# Editing an antibody Fv against a bacterial DUF1971 domain-containing protein

The target, a bacterial DUF1971 domain-containing protein: MDRHDRPQPYASSPVFDQHNLPDALRREHRTKPGVWGVVRALDGHIRLCFSDGSPDQHVAPGAPGLLLPDQPHWVYPSEAFRMQVDFYDIAPDMKTISADIAS

The starting Fv, with VH and VL each numbered sequentially: VH: EVQLVQSGAEVKKPGESLKISCKGSGYSFRSPFIGWVRQMPGKGLEWMGDIILRSGVTTYSEKFKVQVTISADKSISTAYLQWSSLKASDTAMYYCAREKMIPLLPPGFYIDYWGQGTLVTVSS VL: DIVMTQTPLSLSVTPGQPASISCRSSQSLEESDDDANLHWYLQKPGQSPQLLIYKVSNRASGVPDRFSGSGSGTDFTLKISRVEAEDVGVYYCSQGNVDEFTFGQGTKVEIK

A model of the two together, with the target as the first chain:
Amino acid sequence: MDRHDRPQPYASSPVFDQHNLPDALRREHRTKPGVWGVVRALDGHIRLCFSDGSPDQHVAPGAPGLLLPDQPHWVYPSEAFRMQVDFYDIAPDMKTISADIAS
Amino acid sequence: EVQLVQSGAEVKKPGESLKISCKGSGYSFRSPFIGWVRQMPGKGLEWMGDIILRSGVTTYSEKFKVQVTISADKSISTAYLQWSSLKASDTAMYYCAREKMIPLLPPGFYIDYWGQGTLVTVSS
Amino acid sequence: DIVMTQTPLSLSVTPGQPASISCRSSQSLEESDDDANLHWYLQKPGQSPQLLIYKVSNRASGVPDRFSGSGSGTDFTLKISRVEAEDVGVYYCSQGNVDEFTFGQGTKVEIK
């Protein structure tokens, strides 16, 4: 898939950091049915945790995380961090997203 | 501006089918979520369900999940609400609504734009 | 199922006087310290509803600052500091989570 055909997010969260991260993100929650999330670390790192048996994802600059529709999850960030979540109504292309961030 | 333009008023008899429409326009229409809200005469607002235009994925209120079908034609930015067999109790004003998803906290949504409403009257 | 209960159901207000509408949810809406999924709408006579307040206290574009929202947990309040003739109509609170969206039964505000 080239850049012109790839999925685009329909919305993005605010940038969260250690001062404004809502407590609800630290507790189990999920996206709306049919909605993916892509978690990007702008600084620091975030551990994405799942209750469905999926392994933890370690999110860092250049290494985004993926949230599947209806997948219960929570975040455990580093003591200093900046993160943002992009929301998709079709499956995101994680290989392209990772490559774009790394460049 | 975002605009939601609904199909015109309908007068139907019990047992008939009906499909009403809601066409989105304006800016890129980038919010992919359209909901439907019922208001019975003299009563309050009731959320019926919504749809993601691009994927067709629907969510229904428990009250309405077997009473109506929500569908979409993404090529014309249009959502539909339909009944296979209308009842007199379906007489109401029906609004479509653009839903603004709250990304992450708490996960949810609110309605930022409303259509003008479609009055459906079902009488013998 | 989350039930939203408004009080009062009807309110007659002298122009220029304050009004207060309470909304209570059957379950806590507070998932974070200031951003519960609690919203307020106004339906003026003969019109479609319009957004007034989203996420407890955020005024929608064009909404005058005489409207304010507050609350947490299960208890939320919409206040109008000085009611004007254009404020008549039915006020609805709502909650919207990933699976469902529910309205309160509405509060009719009239000028007496």
């Amino acid at each position: 898939m080239d850049r012109h055909d790839r999925p685009q997010p329909y919305a993005s969260s605010p940038v969260f950091d250690q001062h404004n991260l809502p407590d609800a993100l630290r507790r189990e929650h999920r996206t709306k049915p049919g909605v993916w999330g892509v978690v990007r670390a702008l600084d620091g790192h975030i551990r994405l945790c799942f209750s469905d048996g999926s392994p933890d994802q370690h999110v860092a600059p250049g290494a985004p995380g993926l949230l599947l529709p209806d997948q219960p999850h929570w975040v455990y960030p580093s003591e200093a961090f900046r993160m943002q979540v992009d929301f998709y109504d079709i499956a995101p292309d994680m290989k392209t997203i990772s490559a774009d961030i790394a460049s | 501006e975002v605009q939601l333009v609904q199909s015109g008023a309908e007068v139907k008899k019990p047992g008939e089918s009906l499909k009403i429409s809601c066409k989105g326009s304006g800016y890129s229409f980038r919010s992919p979520f359209i909901g439907w809200v019922r208001q019975m005469p003299g009563k309050g607002l009731e959320w019926m369900g919504d749809i993601i235009l691009r994927s067709g994925v629907t969510t229904y209120s428990e009250k309405f999940k077997v009473q109506v079908t929500i569908s979409a034609d993404k090529s014309i930015s249009t959502a539909y609400l339909q009944w296979s067999s209308l009842k007199a109790s379906d007489t109401a004003m029906y609004y479509c609504a653009r839903e603004k998803m709250i990304p992450l906290l708490p996960p949810g949504f609110y309605i930022d734009y409303w259509g003008q409403g479609t009055l459906v009257t079902v009488s013998s | 199922d989350i039930v939203m209960t408004q009080t009062p159901l009807s309110l007659s207000v002298t122009p220029g006087q304050p009004a207060s509408i309470s909304c209570r949810s059957s379950q806590s809406l507070e998932e974070s310290d200031d951003d519960a999924n609690l919203h307020w709408y106004l339906q003026k006579p003969g019109q479609s509803p319009q957004l007034l307040i989203y996420k407890v206290s955020n005024r929608a574009s064009g909404v005058p600052d005489r409207f304010s929202g507050s609350g947490s947990g299960t208890d939320f309040t919409l206040k109008i500091s000085r009611v004007e003739a254009e404020d008549v109509g039915v006020y609805y609170c709502s909650q919207g989570n990933v699976d469902e969206f529910t309205f309160g039964q509405g509060t009719k505000v009239e000028i007496k």

All structures and binding outcomes described here were computed, not measured.

Variant 1. VL V98I ranked about level with the starting design, which remained the baseline. In CDR-L3, valine had rested against target T31 and K32 and made a backbone hydrogen bond to K32. The slightly larger isoleucine lay against target R30 and K32 without that bond, apparently an even exchange.

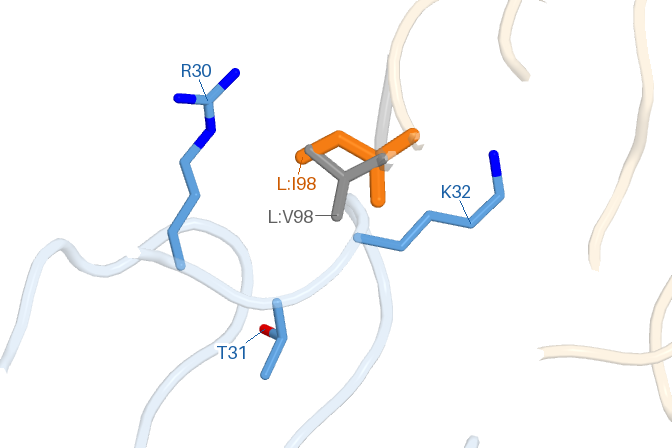
VL V98I beside target R30, T31 and K32, with the old side chain in gray, the new one in orange and target residues in blue. In every panel, a dashed line is a polar contact in that particular model; some don't hold up in repeat predictions, and the text doesn't count them.

Variant 2. Together, VH I52R and V57L made the modelled interaction much weaker. In CDR-H2, the isoleucine had sat against target G34 and D89, and the valine against target P33 and G34. The variant could not be placed reliably on the target. Longer side chains may not fit so close to these loops, though neither edit was tested alone.

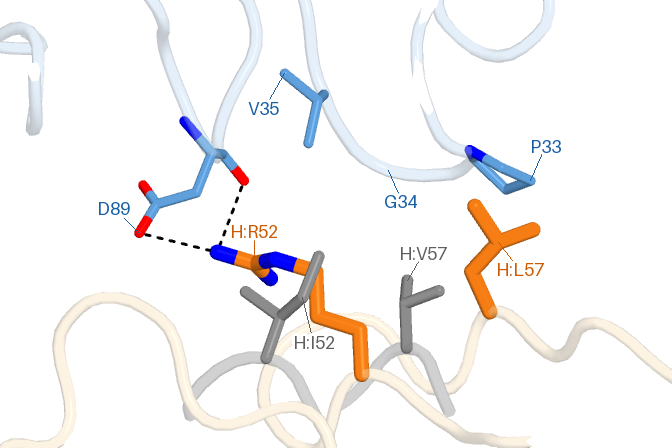
VH I52R and V57L with target P33, G34, V35 and D89.

Variant 3. The predicted effect of VH S31H was neutral. This CDR-H1 serine had no consistent contact with the target, whereas histidine reached target Y10. A ring is a reasonable partner for tyrosine, but the added contact brought no evident advantage, and the edit was not kept.

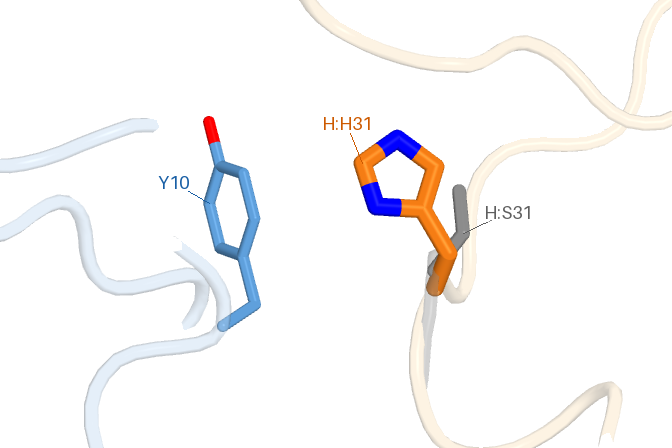
VH S31H next to target Y10.

Variant 4. VH F33I left the ranking essentially unchanged. The CDR-H1 phenylalanine had touched target Y10, K32 and V35, of which isoleucine retained only K32. Elsewhere, VH M101 traded target K32 for F87, VH F109 picked up target K32, and VH I52 lost target D89. This redistribution may have compensated for the missing ring. The baseline kept phenylalanine.

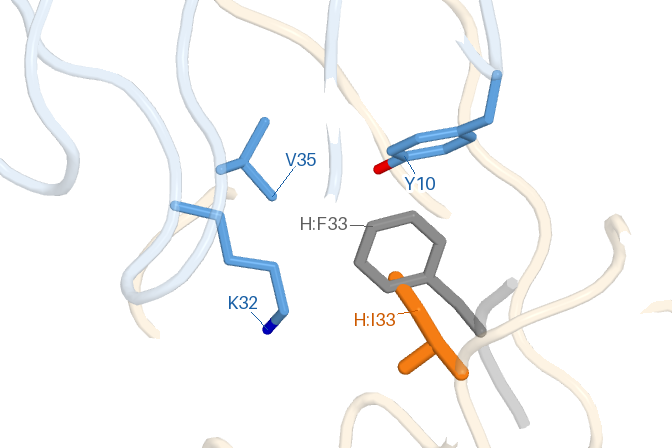
VH F33I among target Y10, K32 and V35.

Variant 5. VH D50W with R54L ranked far worse. Both CDR-H2 residues had formed salt bridges, the aspartate with target K32 and the arginine with target D89, and the arginine also leaned on target I90. With hydrophobic replacements, no dependable binding pose emerged. Lost charge pairing or the bulk of tryptophan could each account for this.

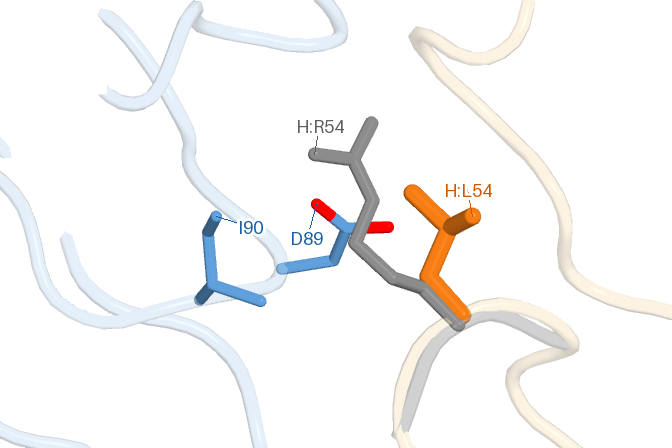
VH R54L near target D89 and I90, with the variant laid onto the earlier design's pose.

Variant 6. VL E31D was expected neither to help nor to hurt. The CDR-L1 glutamate had formed a salt bridge with target R27, while the shorter aspartate only grazed target D23, A24 and R27. That bridge therefore seemed to contribute little, although glutamate stayed in the baseline.

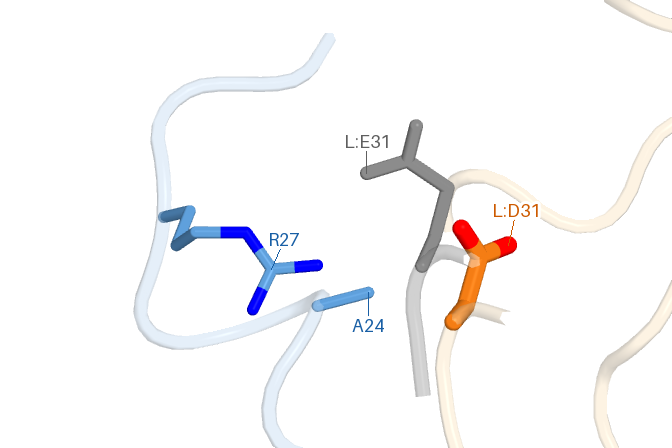
VL E31D alongside target A24 and R27.

Variant 7. VH S55A had a negative predicted effect. Serine and alanine both made only marginal contact with target D89 from CDR-H2, but nearby VH I52 lost its own contact with that residue. The serine hydroxyl may help hold the loop in shape; the direct contacts at the edited position did not explain the decline.

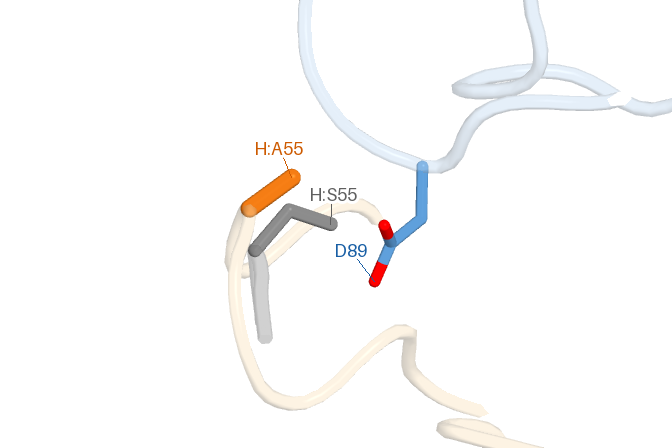
VH S55A with target D89.

Variant 8. With VH R54N and T59D, the modelled interaction stayed about as strong. Asparagine replaced the salt bridge to target D89 with a hydrogen bond and gave up target I90. Further along CDR-H2, where threonine had only brushed target K32 and P33, aspartate formed a salt bridge with the first and rested on the second. VH P106 also gained target A24. Gains and losses may have cancelled, and neither edit was carried forward.

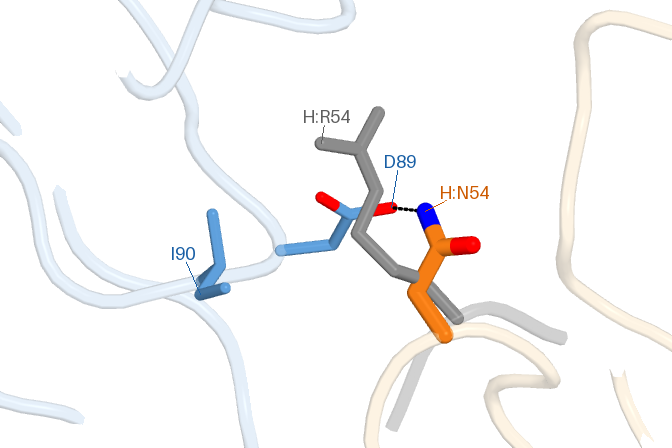
VH R54N beside target D89 and I90.

Variant 9. VL V98D ranked alongside the baseline and was not retained. Aspartate still lay against target K32, but lost valine's backbone hydrogen bond and its contact with target T31. In CDR-H3, VH M101 left target K32 and joined VH P107 against target F87, while VH L105 gained target F16. A charge was tolerated here, perhaps helped by these adjustments.

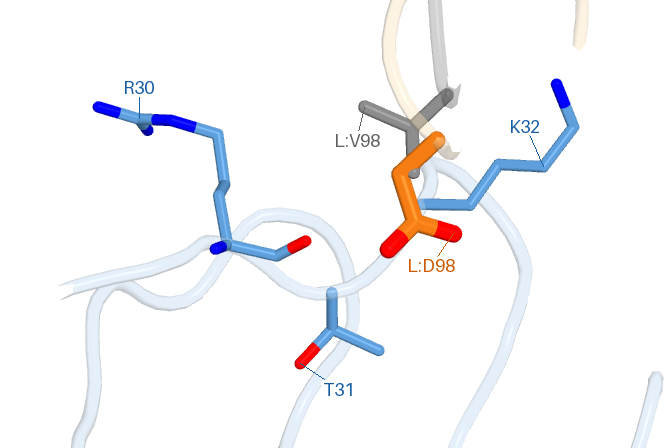
VL V98D with target R30, T31 and K32.

Variant 10. VH L104D made no appreciable difference to the ranking. The CDR-H3 leucine had contacted target F16; aspartate met target P14 instead, and VH P103 lost target F87. Leucine against phenylalanine is a natural hydrophobic pairing, yet it appeared dispensable. The starting design remained the baseline.

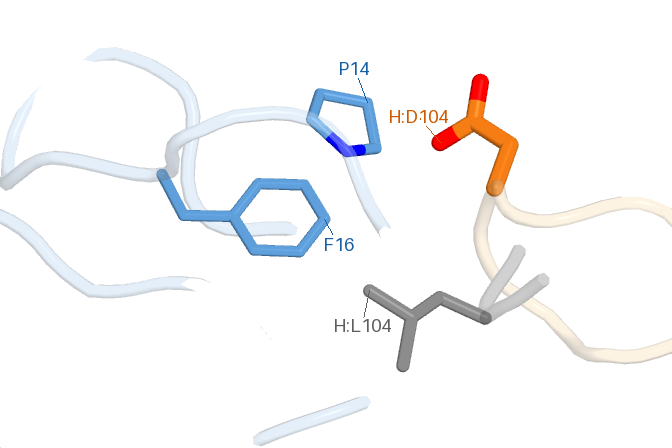
VH L104D near target P14 and F16, with the old binder laid onto the new pose.

Variant 11. VL D33Y combined with VL V98I strengthened the modelled interaction, and both entered the baseline. The CDR-L1 aspartate had made no stable contact, whereas tyrosine spread across target P14, F16, N20 and P22. Isoleucine exchanged target T31 for R30 and kept the packing and backbone hydrogen bond at target K32, while VH P103 gained target A11. Since VL V98I alone had been neutral, tyrosine was the likelier source of the gain: prolines and phenylalanine offer good surfaces for an aromatic ring.

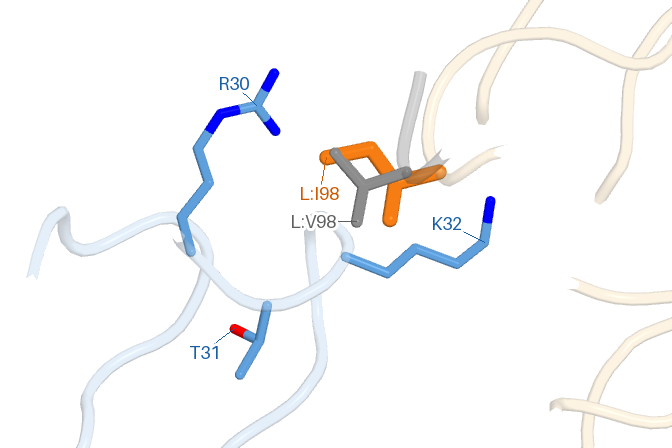
VL V98I against target R30, T31 and K32.

Variant 12. The pair VH P32Y and VL D99S was expected to hurt severely. The CDR-H1 proline had nestled against target Y10 and D89, and the CDR-L3 aspartate had formed a salt bridge with target R30. Neither replacement held a steady contact, and VL Y33 lost target N20. New contacts did not make up for this: VH R30 touched target Q8, VH S31 hydrogen-bonded to the backbone of target Y10, and VH T59 to target K32. Either edit, or both, could have caused the damage.

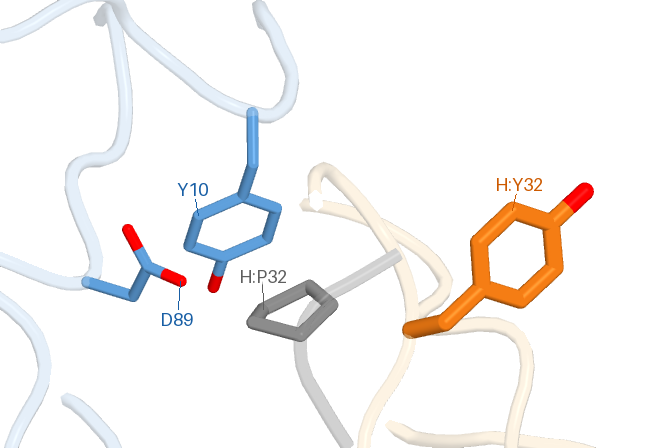
VH P32Y with target Y10 and D89.

Variant 13. For VH F33V plus D50G, the predicted effect was strongly negative. The edits removed the ring that touched target Y10, K32 and V35 and the carboxylate paired with that same lysine, and the resulting pose was too uncertain to interpret. A smaller side chain at VH 33 had been tolerated in variant 4, whereas variant 5 also lacked VH D50 and fared badly. This pointed toward the aspartate without isolating it.

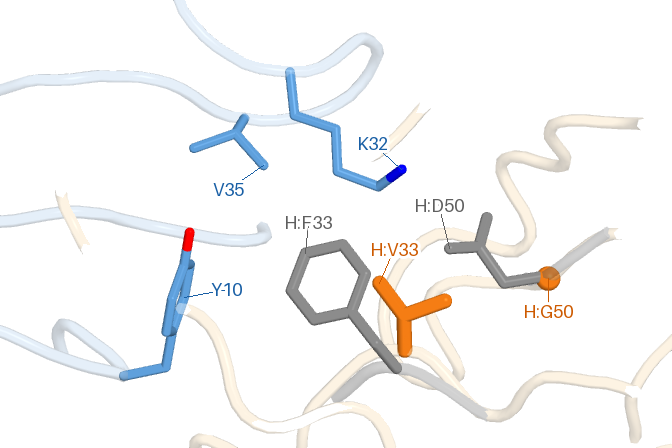
VH F33V and D50G near target Y10, K32 and V35, with the variant laid onto the earlier design's pose.

Variant 14. VL I98N ranked worse than the baseline. Asparagine hydrogen-bonded to the backbone of target R30 and T31 and still touched K32, but lost isoleucine's packing against target R30 and its backbone bond to K32. The neighboring salt bridge from VL D99 to target R30 also disappeared. Aspartate had been tolerated at VL 98 in the starting design, so this local disruption seemed a better explanation than polarity alone.

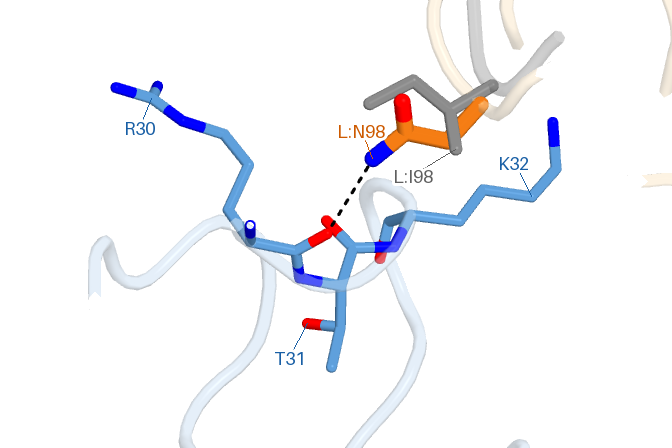
VL I98N beside target R30, T31 and K32.

Variant 15. VH L105D had a positive predicted effect and joined the baseline. The CDR-H3 leucine had been lying against target L25, H29 and F87. Aspartate preserved those contacts and added hydrogen bonds to target H29 and H73, suggesting that the histidines offered polar partners that leucine could not use. VH P106 also gained target H29, and VH S31 touched target Y10 and hydrogen-bonded to target D89. Meanwhile, VH P32 and R54 stopped packing against target D89, and VH P103 left target A11.

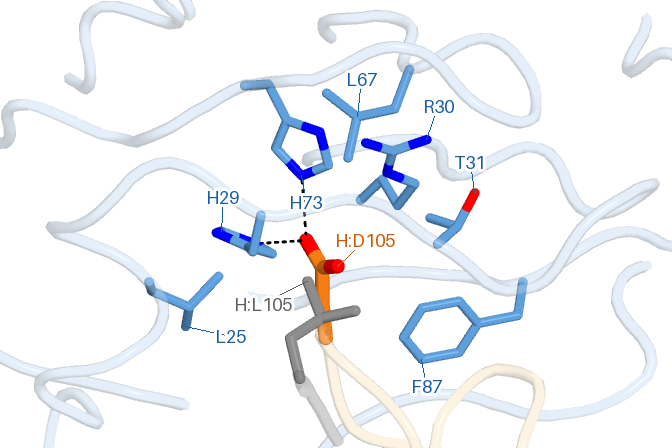
VH L105D surrounded by target L25, H29, R30, T31, L67, H73 and F87.

Variant 16. VL I98A left the modelled interaction about the same. In this baseline, isoleucine's only steady contact was a backbone hydrogen bond to target K32, which alanine preserved, so a large side chain seemed unnecessary. VH S31 lost its contacts with target Y10 and D89 at no evident cost. Isoleucine stayed.

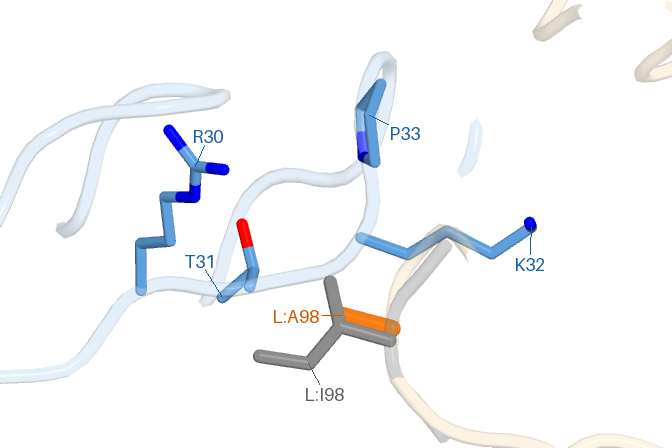
VL I98A with target R30, T31, K32 and P33.

Variant 17. VH I34L with T59M ranked better, and both edits were carried forward. Neither isoleucine nor leucine at VH 34, in CDR-H1, engaged the target. In CDR-H2, threonine had only skimmed target K32 and P33, while the longer, nonpolar methionine settled against the proline. VH P32 regained target Y10 and D89 as VH S31 released them, VL I98 regained target R30, and VH P103 lost target F87. The methionine contact was a plausible cause, but an indirect effect of leucine could not be excluded.

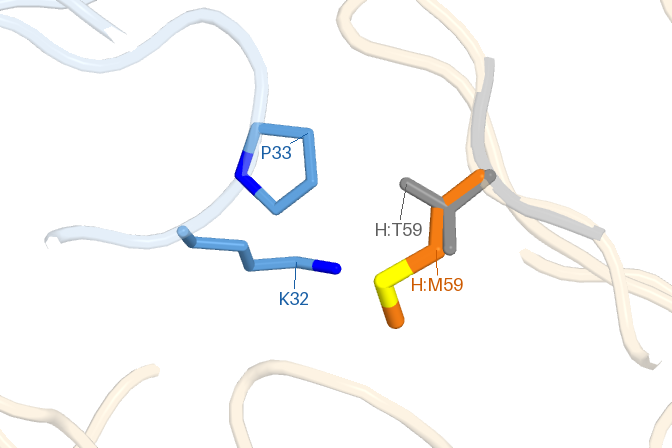
VH T59M next to target K32 and P33.

Variant 18. VL Y33D, which restored the original residue, weakened the modelled interaction. Aspartate kept none of tyrosine's contacts with target P14, F16, N20 and P22, and VL S32 lost its hydrogen bond to the backbone of target D23. VH P103 gained target S12 and F87, evidently without making up the difference. This single edit supported tyrosine's role in variant 11, and the baseline retained it.

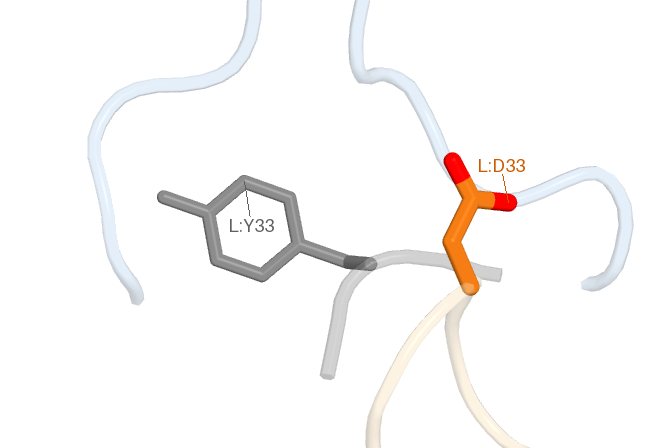
VL Y33D with the old binder laid onto the new pose and no target residue close enough to be drawn.

The best design was variant 17, which ranked far better than the start and had a confidently predicted interface. It carried VH I34L, T59M and L105D, together with VL D33Y and V98I.

Its sequence: VH: EVQLVQSGAEVKKPGESLKISCKGSGYSFRSPFLGWVRQMPGKGLEWMGDIILRSGVTMYSEKFKVQVTISADKSISTAYLQWSSLKASDTAMYYCAREKMIPLDPPGFYIDYWGQGTLVTVSS VL: DIVMTQTPLSLSVTPGQPASISCRSSQSLEESYDDANLHWYLQKPGQSPQLLIYKVSNRASGVPDRFSGSGSGTDFTLKISRVEAEDVGVYYCSQGNIDEFTFGQGTKVEIK

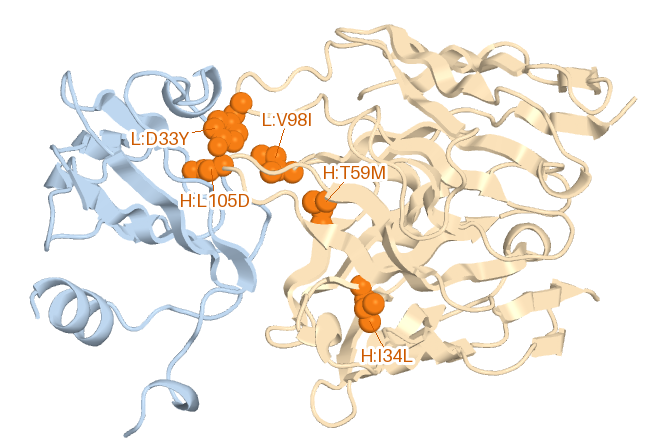
The whole final complex, with the target in pale blue, the binder in pale orange and side chains that differ from the start as orange spheres.

Against this target, the predictions most clearly favored tyrosine at VL 33, covering target P14, F16, N20 and P22, and aspartate at VH 105, hydrogen-bonding to target H29 and H73 while packed against L25 and F87. Each was supported by a single-edit comparison. Paired edits suggested a preference for an acid at VH 50 facing target K32, compact hydrophobic residues at VH 52 and 57 along the loop bearing target P33 and G34, and methionine at VH 59, which was only tested with leucine at VH 34. Similar evidence favored keeping proline at VH 32 against target Y10 and D89, and an acid at VL 99 facing target R30.

There was more freedom at VH 31, VH 104 and VL 31, and VL 98 accepted several side chains. The predictions argued against asparagine at VL 98, alanine in place of VH S55, enlarging VH 52 and 57 together, and combinations that removed VH D50 or VL D99. New contacts alone were a poor guide, since several variants gained them and ranked no better.